Side-chain substitutions in a minibinder for a peptidase M15C domain

The target is a peptidase M15C domain-containing protein from Actinomycetes.

Target sequence: MFRSSITTIDDALAARMHASWRRGCPVPLADLRYVRVSHVDFDGAVHEGELVVHEELAEGVVGVFARLFAQRYPIRSMRLVDDFGADDTASMDADNTSAFNCRAITGGTGWSEHAYGRALDLNPVENPYVIGSHVAPRAGRAFVDRSPAPGVIRPDDEVVRAFADAGWRWGGYWDSPTDYQHFSTTGR

Starting binder sequence: RRVNGRRVTKADARALLRRIAAFGILTAAELREYEEEIRTADDDELEEFYEELRAFMEWLENR

This is the structural model for those sequences.
Amino acid sequence: MFRSSITTIDDALAARMHASWRRGCPVPLADLRYVRVSHVDFDGAVHEGELVVHEELAEGVVGVFARLFAQRYPIRSMRLVDDFGADDTASMDADNTSAFNCRAITGGTGWSEHAYGRALDLNPVENPYVIGSHVAPRAGRAFVDRSPAPGVIRPDDEVVRAFADAGWRWGGYWDSPTDYQHFSTTGR
Amino acid sequence: RRVNGRRVTKADARALLRRIAAFGILTAAELREYEEEIRTADDDELEEFYEELRAFMEWLENR
């Protein structure tokens, strides 16, 4: 049975978000929402996942994941990036589906759409980031040929349509680099 | 894309590649492959590869 909730970021959750949010991020905590949704895993078991997104997008995101649940689209992990110290590499290596992350990084000159709560990465191992021969996460090398398999997102499939109907665009349509895990409302 | 209103040079691309490599995320084989792409690129190929490297840099800096 699909379950969902959307709440504001209370003090306890803000403390959990110590690694992913700091003063200076482009979006205040008051404009973010904590979203919980049911998902199936690759064995068909049901779990409760966690995401943080911009308040404007929270209801649409619940709708997307309700459709993915109905399709039995498998998701390996859906935990806040703070469970990985807000380290994108650690999160991707765990095949973690995630959204908000505003971790400060050395040398940054702009903000990703993840820092606005307007981007989401889904099953990074099955849907890697690719530039030339570089593949992130490295386990995603097994999926660069995009052959159909559980969790692999493909052009115009029901996953892509669910996101598109909610106003999200897929990074798998990018020419190079290609970001197969990435969805955003801005197309970036 | 142009750098400071001029055409991208191989030196520009190598400098950007060094900044990317400083993140510690490229294998030695990947780094050699990218250096070779810069070495053999014509002007149009170089501009295209430079923009790919800039997108990669943005991804690294903001994740």
């Amino acid at each position: 049975m699909f379950r969902s909730s959307i709440t504001t970021i209370d003090d306890a959750l803000a403390a959990r978000m110590h690694a992913s949010w700091r003063r200076g991020c482009p979006v205040p905590l008051a404009d973010l929402r904590y979203v919980r949704v049911s998902h199936v895993d690759f064995d068909g078991a049901v779990h409760e996942g966690e995401l943080v997104v911009h308040e404007e997008l929270a209801e649409g995101v619940v709708g997307v994941f309700a459709r993915l649940f109905a399709q039995r689209y498998p998701i390996r992990s859906m935990r806040l990036v703070d469970d990985f110290g807000a380290d994108d590499t650690a999160s991707m290596d765990a095949d973690n589906t995630s959204a908000f992350n505003c971790r400060a990084i050395t040398g940054g000159t702009g903000w990703s759409e993840h820092a606005y709560g307007r981007a989401l990465d889904l099953n990074p191992v099955e849907n890697p980031y690719v530039i030339g021969s570089h593949v992130a996460p490295r386990a995603g090398r097994a999926f660069v040929d995009r052959s159909p398999a559980p969790g692999v997102i493909r052009p115009d499939d029901e996953v892509v349509r669910a996101f598109a109907d909610a106003g999200w665009r897929w990074g798998g349509y990018w020419d190079s680099p290609t970001d197969y895990q990435h969805f955003s409302t801005t197309g970036r | 894309r142009r750098v400071n209103g001029r055409r991208v040079t191989k030196a520009d691309a190598r400098a950007l590649l060094r900044r990317i490599a400083a993140f510690g995320i490229l294998t030695a084989a990947e780094l050699r492959e990218y250096e070779e792409e810069i070495r053999t690129a014509d002007d149009d190929e170089l501009e295209e590869f430079y923009e790919e490297l800039r997108a990669f840099m943005e991804w690294l800096e903001n994740r």

No binder described here has been made or tested; all structures and binding effects are computed predictions.

Round 1 changes Glu30 to Asn and Arg63 to Asn in the starting binder, our first reference. Glu30, in helix 2, hydrogen bonds to target His134, while the terminal Arg63 rests against target Asp88. Together the substitutions are predicted to hurt binding. No reliable bound structure emerges and neither change can be singled out, so the reference stands.

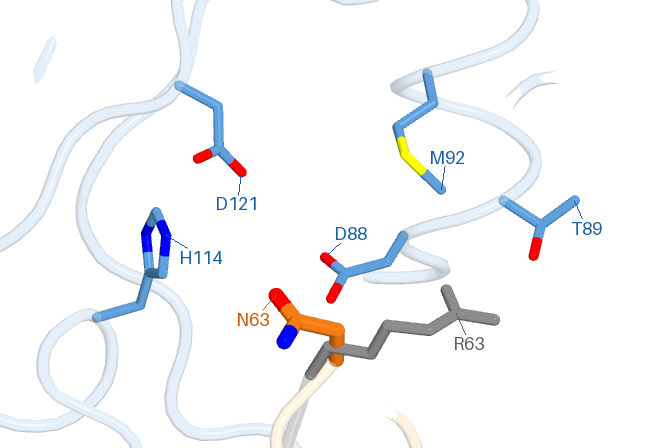
Arg63 (old, gray) to Asn (new, orange), overlaid on the reference pose, with target residues including Asp88 and Asp121 in blue. Each close-up shows one of several predicted models, with close polar atoms joined by dashes; a bond that most other predictions lack is treated as absent in the text.

Round 2 changes only Arg63, the neighbor of target Asp88, to Lys. The prediction points to an affinity gain. Lys63 forms salt bridges with target Asp88 and Asp121, and its backbone hydrogen bonds to target Arg103. Since the charge is unchanged, the compact ammonium group probably fits this acidic site better than arginine's broad guanidinium. This variant becomes the reference.

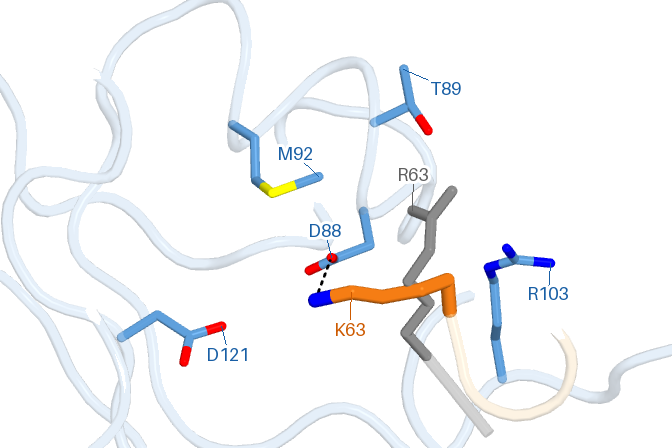
Arg63 to Lys, with target Asp88, Arg103 and Asp121.

Round 3 changes Glu52 to Asp in helix 3. The glutamate touches target Ile131 and Pro177 and hydrogen bonds to target Ser176. Set against the reference, the variant is far inferior in predicted binding. Its placement is uncertain, but aspartate keeps the charge and is one methylene shorter, suggesting that reach matters.

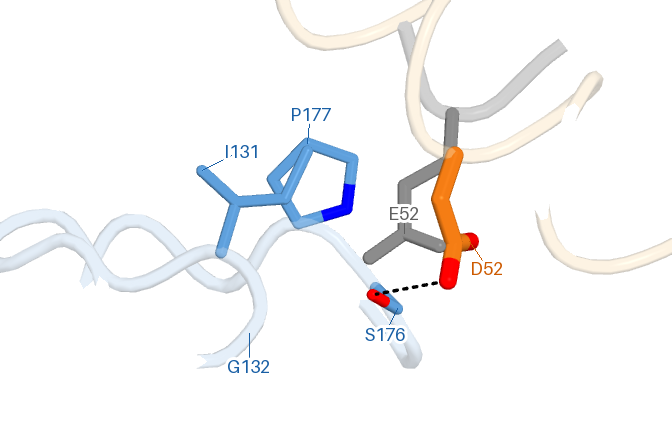
Glu52 to Asp, with target Ile131, Ser176 and Pro177.

Round 4 combines Glu30 to Ser with Glu52 to Trp, replacing hydrogen bond partners of target His134 and Ser176, respectively. The pair is expected to hurt binding severely. No dependable contacts can be assigned. Serine may be too short, or tryptophan too bulky.

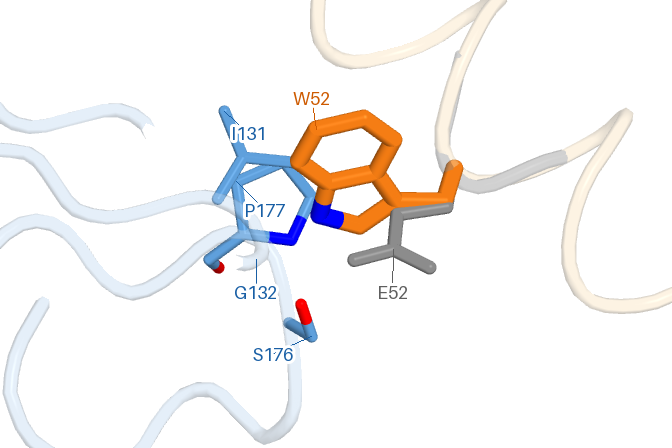
Glu52 to Trp, overlaid on the reference pose, with target Ile131, Ser176 and Pro177.

Round 5 changes Ile25 to Glu and Phe56 to Leu. Ile25, in a loop, touches target His134 and makes a backbone hydrogen bond to target Arg138. Phe56, in helix 3, lies against target Tyr129, Ile131 and His134. The calculation signals a large affinity loss. It yields no trustworthy complex, and disturbed packing at either position could be responsible.

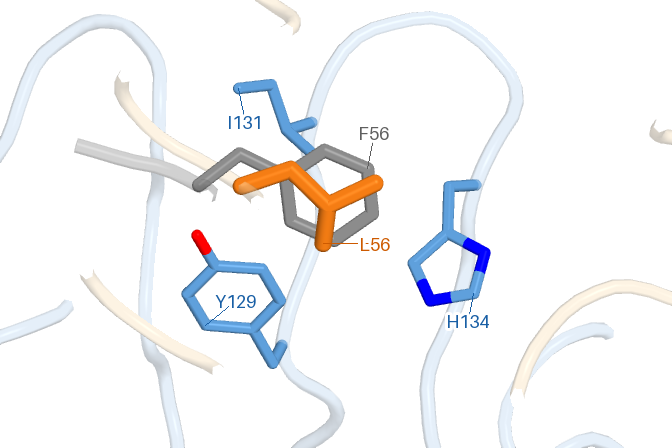
Phe56 to Leu, with target Tyr129, Ile131 and His134.

Round 6 changes Ile25 to Pro, beside target His134, and Lys63 to Arg, at the salt bridges to target Asp88 and Asp121. Compared with the reference, modelled binding is much poorer. The geometry is unresolved. Undoing round 2 probably contributes, and proline may also distort the loop.

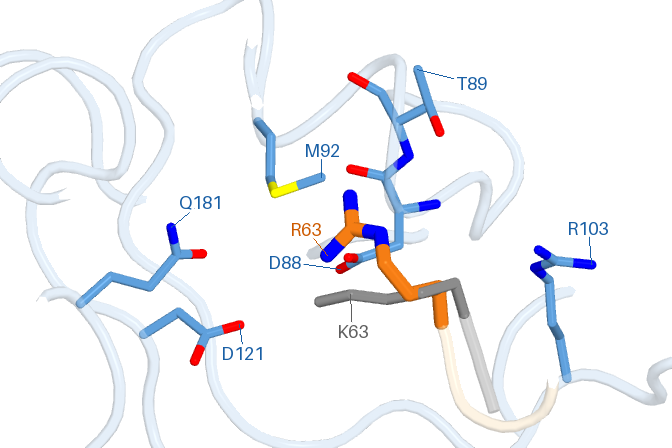
Lys63 to Arg, overlaid on the reference pose, with target Asp88, Arg103 and Asp121.

Round 7 changes Ile25, which contacts target His134 and Arg138, to His. This is predicted to weaken binding greatly. A polar ring may fit poorly where a branched side chain sat, although there is no firm structure to support that reading.

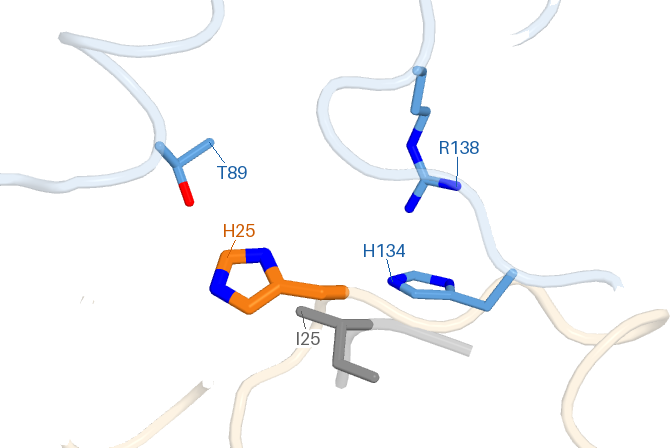
Ile25 to His, with target Thr89, His134 and Arg138.

Round 8 pairs Glu52 to Leu with Phe56 to Ile. Both original residues touch target Ile131, and Glu52 also hydrogen bonds to target Ser176. A large affinity loss is forecast. The new contacts are unknown, but leucine's side chain cannot hydrogen bond and isoleucine lacks an aromatic face; either could matter.

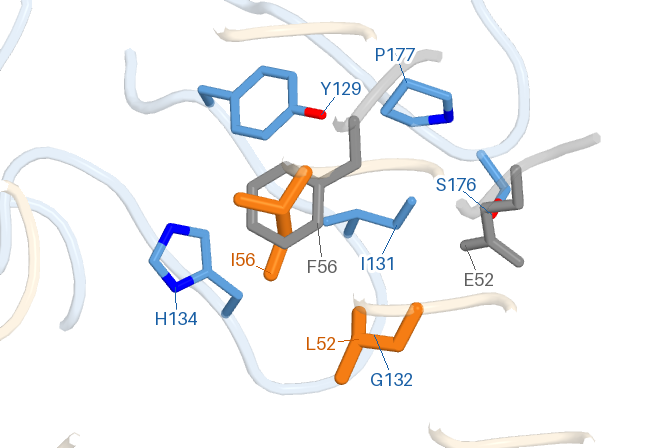
Phe56 to Ile and Glu52 to Leu, with target Tyr129, Ile131, His134 and Ser176.

Round 9 isolates Phe56 to Leu, replacing the ring that meets target Tyr129, Ile131 and His134. Beside the reference, the variant's computed binding is far weaker. It has no convincing placement. Leucine is still hydrophobic, so the ring's size and flatness probably count.

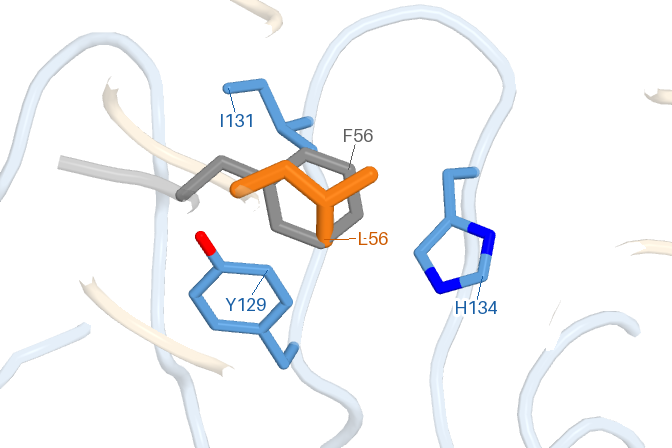
Phe56 to Leu, with target Tyr129, Ile131 and His134.

Round 10 changes Phe56 to Tyr against the same three target residues. The substitution is predicted to impair binding sharply. With no reliable complex to inspect, we can only infer that a hydroxyl is hard to accommodate here. The reference remains the round 2 design.

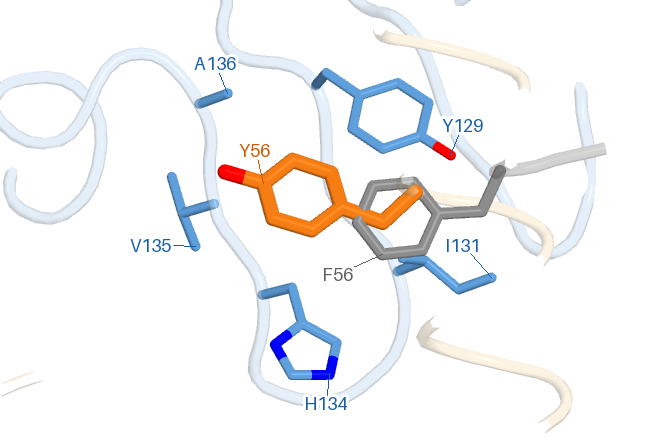
Phe56 to Tyr, with target Tyr129, Ile131, His134 and Ala136.

Round 11 changes Asn4 to Gly and Tyr34 to Phe. Asn4 lies in a loop without lasting target contact, while Tyr34, in helix 2, hydrogen bonds to the backbone of target Ile131. The prediction indicates a large affinity gain. Phe34 now packs against Ile131, and new hydrogen bonds join binder Glu33 to the backbone of target Ser133 and binder Lys63 to target Thr89. Nonpolar packing may serve better than a hydroxyl that must shed water to bind. Gly4 makes no persistent contact but could affect the fold, so the credit belongs to the pair. Both enter the reference.

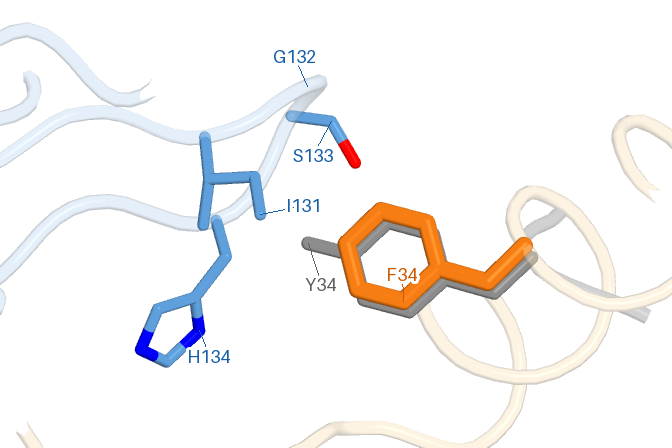
Tyr34 to Phe, with target Ile131, Gly132, Ser133 and His134.

Round 12 changes Leu26 to Phe and Glu30 to Gln. Both original residues lie against target His134, and Glu30 hydrogen bonds to it. The combination is expected to hurt binding badly. The bound arrangement is uncertain; crowding in the loop and loss of charge are both plausible causes.

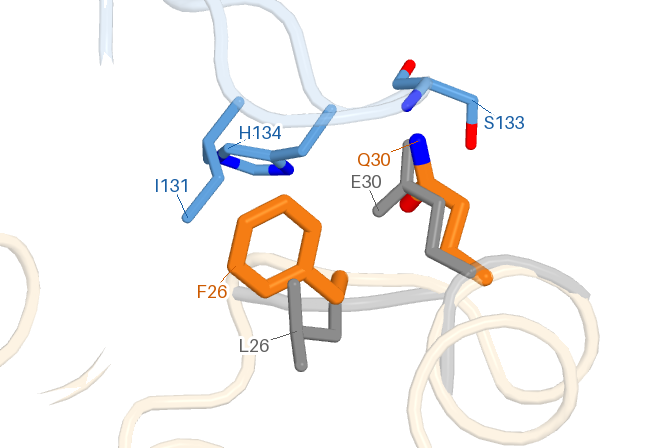
Glu30 to Gln and Leu26 to Phe, overlaid on the reference pose, with target Ile131, Ser133 and His134.

Round 13 changes Ile25 to Thr, beside target His134, and Glu52 to Arg, beside target Ile131, Ser176 and Pro177. The calculation suggests little change in affinity. Thr25 only grazes His134. Arg52 lacks the Ile131 contact and the hydrogen bond to Ser176, but still lies along Ser176 and Pro177 and forms a salt bridge with target Asp175. Gains and losses may cancel, and neither substitution is kept.

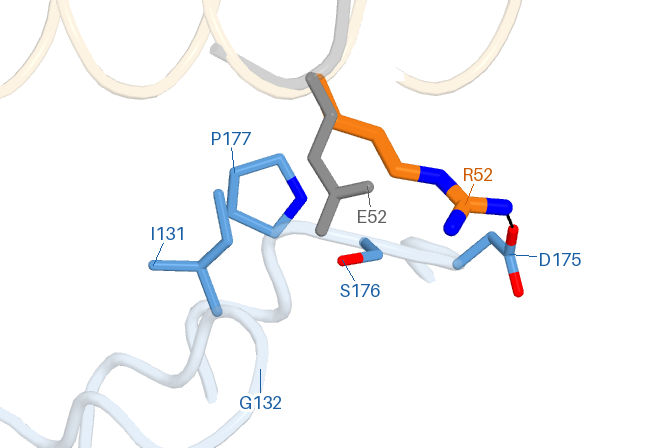
Glu52 to Arg, with target Ile131, Asp175, Ser176 and Pro177.

Round 14 changes Glu61 to Pro near the end of helix 3. Glu61 touches target Gly108 and shares a main-chain hydrogen bond with target Thr106. Set against the reference, predicted binding is about the same. Pro61 merely brushes target Thr89, Arg103 and Thr106, while binder Asn62 loses target Ser112 and binder Lys63 loses its hydrogen bond to Thr89. New packing of binder Phe23 and Met57 against Thr106 may compensate. The reference keeps Glu61.

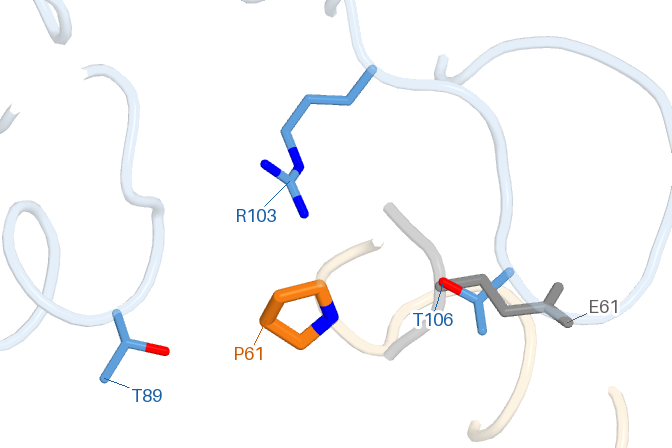
Glu61 to Pro, with the reference binder overlaid on the new pose beside target Thr89, Arg103 and Thr106.

Round 15 applies Phe56 to Tyr to the current reference, where the ring still meets target Tyr129, Ile131 and His134. It is predicted to hurt binding. Tyr56 retains these neighbors and adds a hydrogen bond to His134, while binder Lys63 loses its bond to target Thr89. The added bond may not repay the cost of burying a hydroxyl.

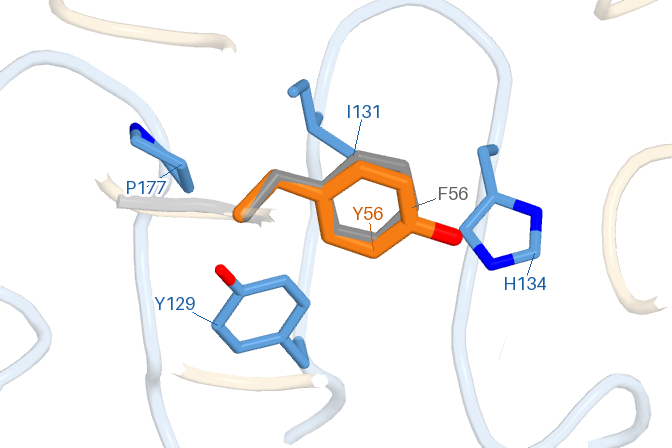
Phe56 to Tyr, with target Tyr129, Ile131, His134 and Pro177.

Round 16 changes Phe56 to His on that same target patch. The forecast is a large affinity loss. His56 touches target Tyr129 and Ile131 and hydrogen bonds to the former, but no longer packs against target His134. Binder Asn62 also loses its bond to the backbone of target Ser112. The smaller, more polar ring probably covers the patch poorly.

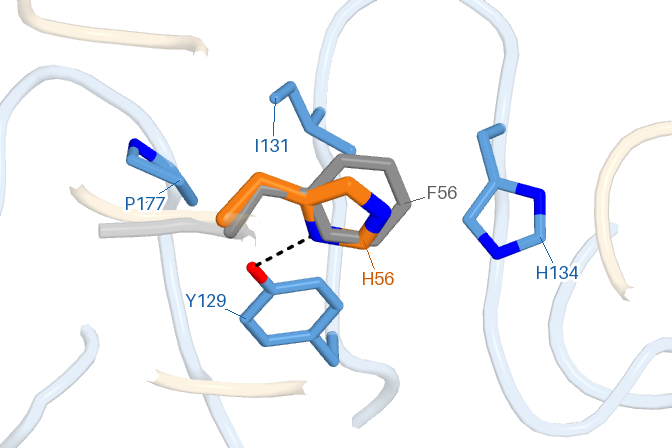
Phe56 to His, with target Tyr129, Ile131, His134 and Pro177.

The best design is that of round 11, carrying Asn4 to Gly, Tyr34 to Phe and Arg63 to Lys. Its interface is modelled with confidence, and its predicted binding is far better than the starting binder's.

Final binder sequence: RRVGGRRVTKADARALLRRIAAFGILTAAELREFEEEIRTADDDELEEFYEELRAFMEWLENK

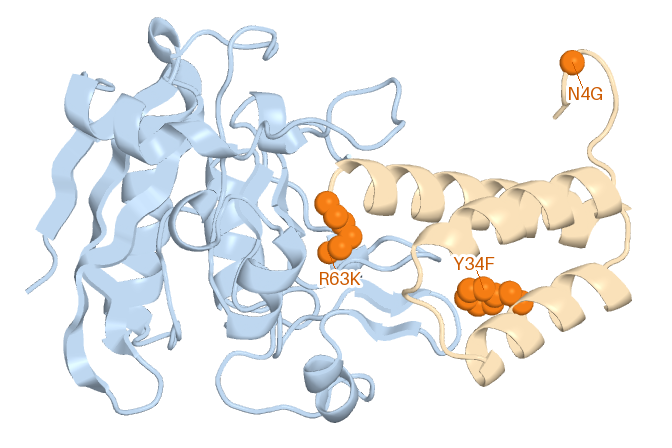
The final complex, with the target pale blue, the binder pale orange and side chains that differ from the start as orange spheres.

The predictions favor a binder that presents nonpolar rings to the target strands bearing Tyr129, Ile131 and His134. Binder Phe56 is the clearest case, since Leu, Tyr and His each fare worse. Phe34 is favored in combination with Gly4, and Trp59, never varied, covers target Met92, Tyr129 and Ala136. Around target Ser133 and His134, the preferred binder keeps aliphatic Ile25 and Leu26 and the hydrogen-bonding Glu30 and Glu33. Histidine at binder position 25 is best avoided.

Near target Ser176 and Pro177, the predictions favor a long, flexible, polar side chain at binder position 52: Glu serves, Arg is tolerated alongside Thr25, and Asp appears too short. Binder position 61 tolerates proline, whereas position 63, beside target Asp88, favors Lys over Arg. On this surface, conserving charge or adding a hydrogen bond is not enough to preserve predicted affinity; the side chain's shape must also suit its site.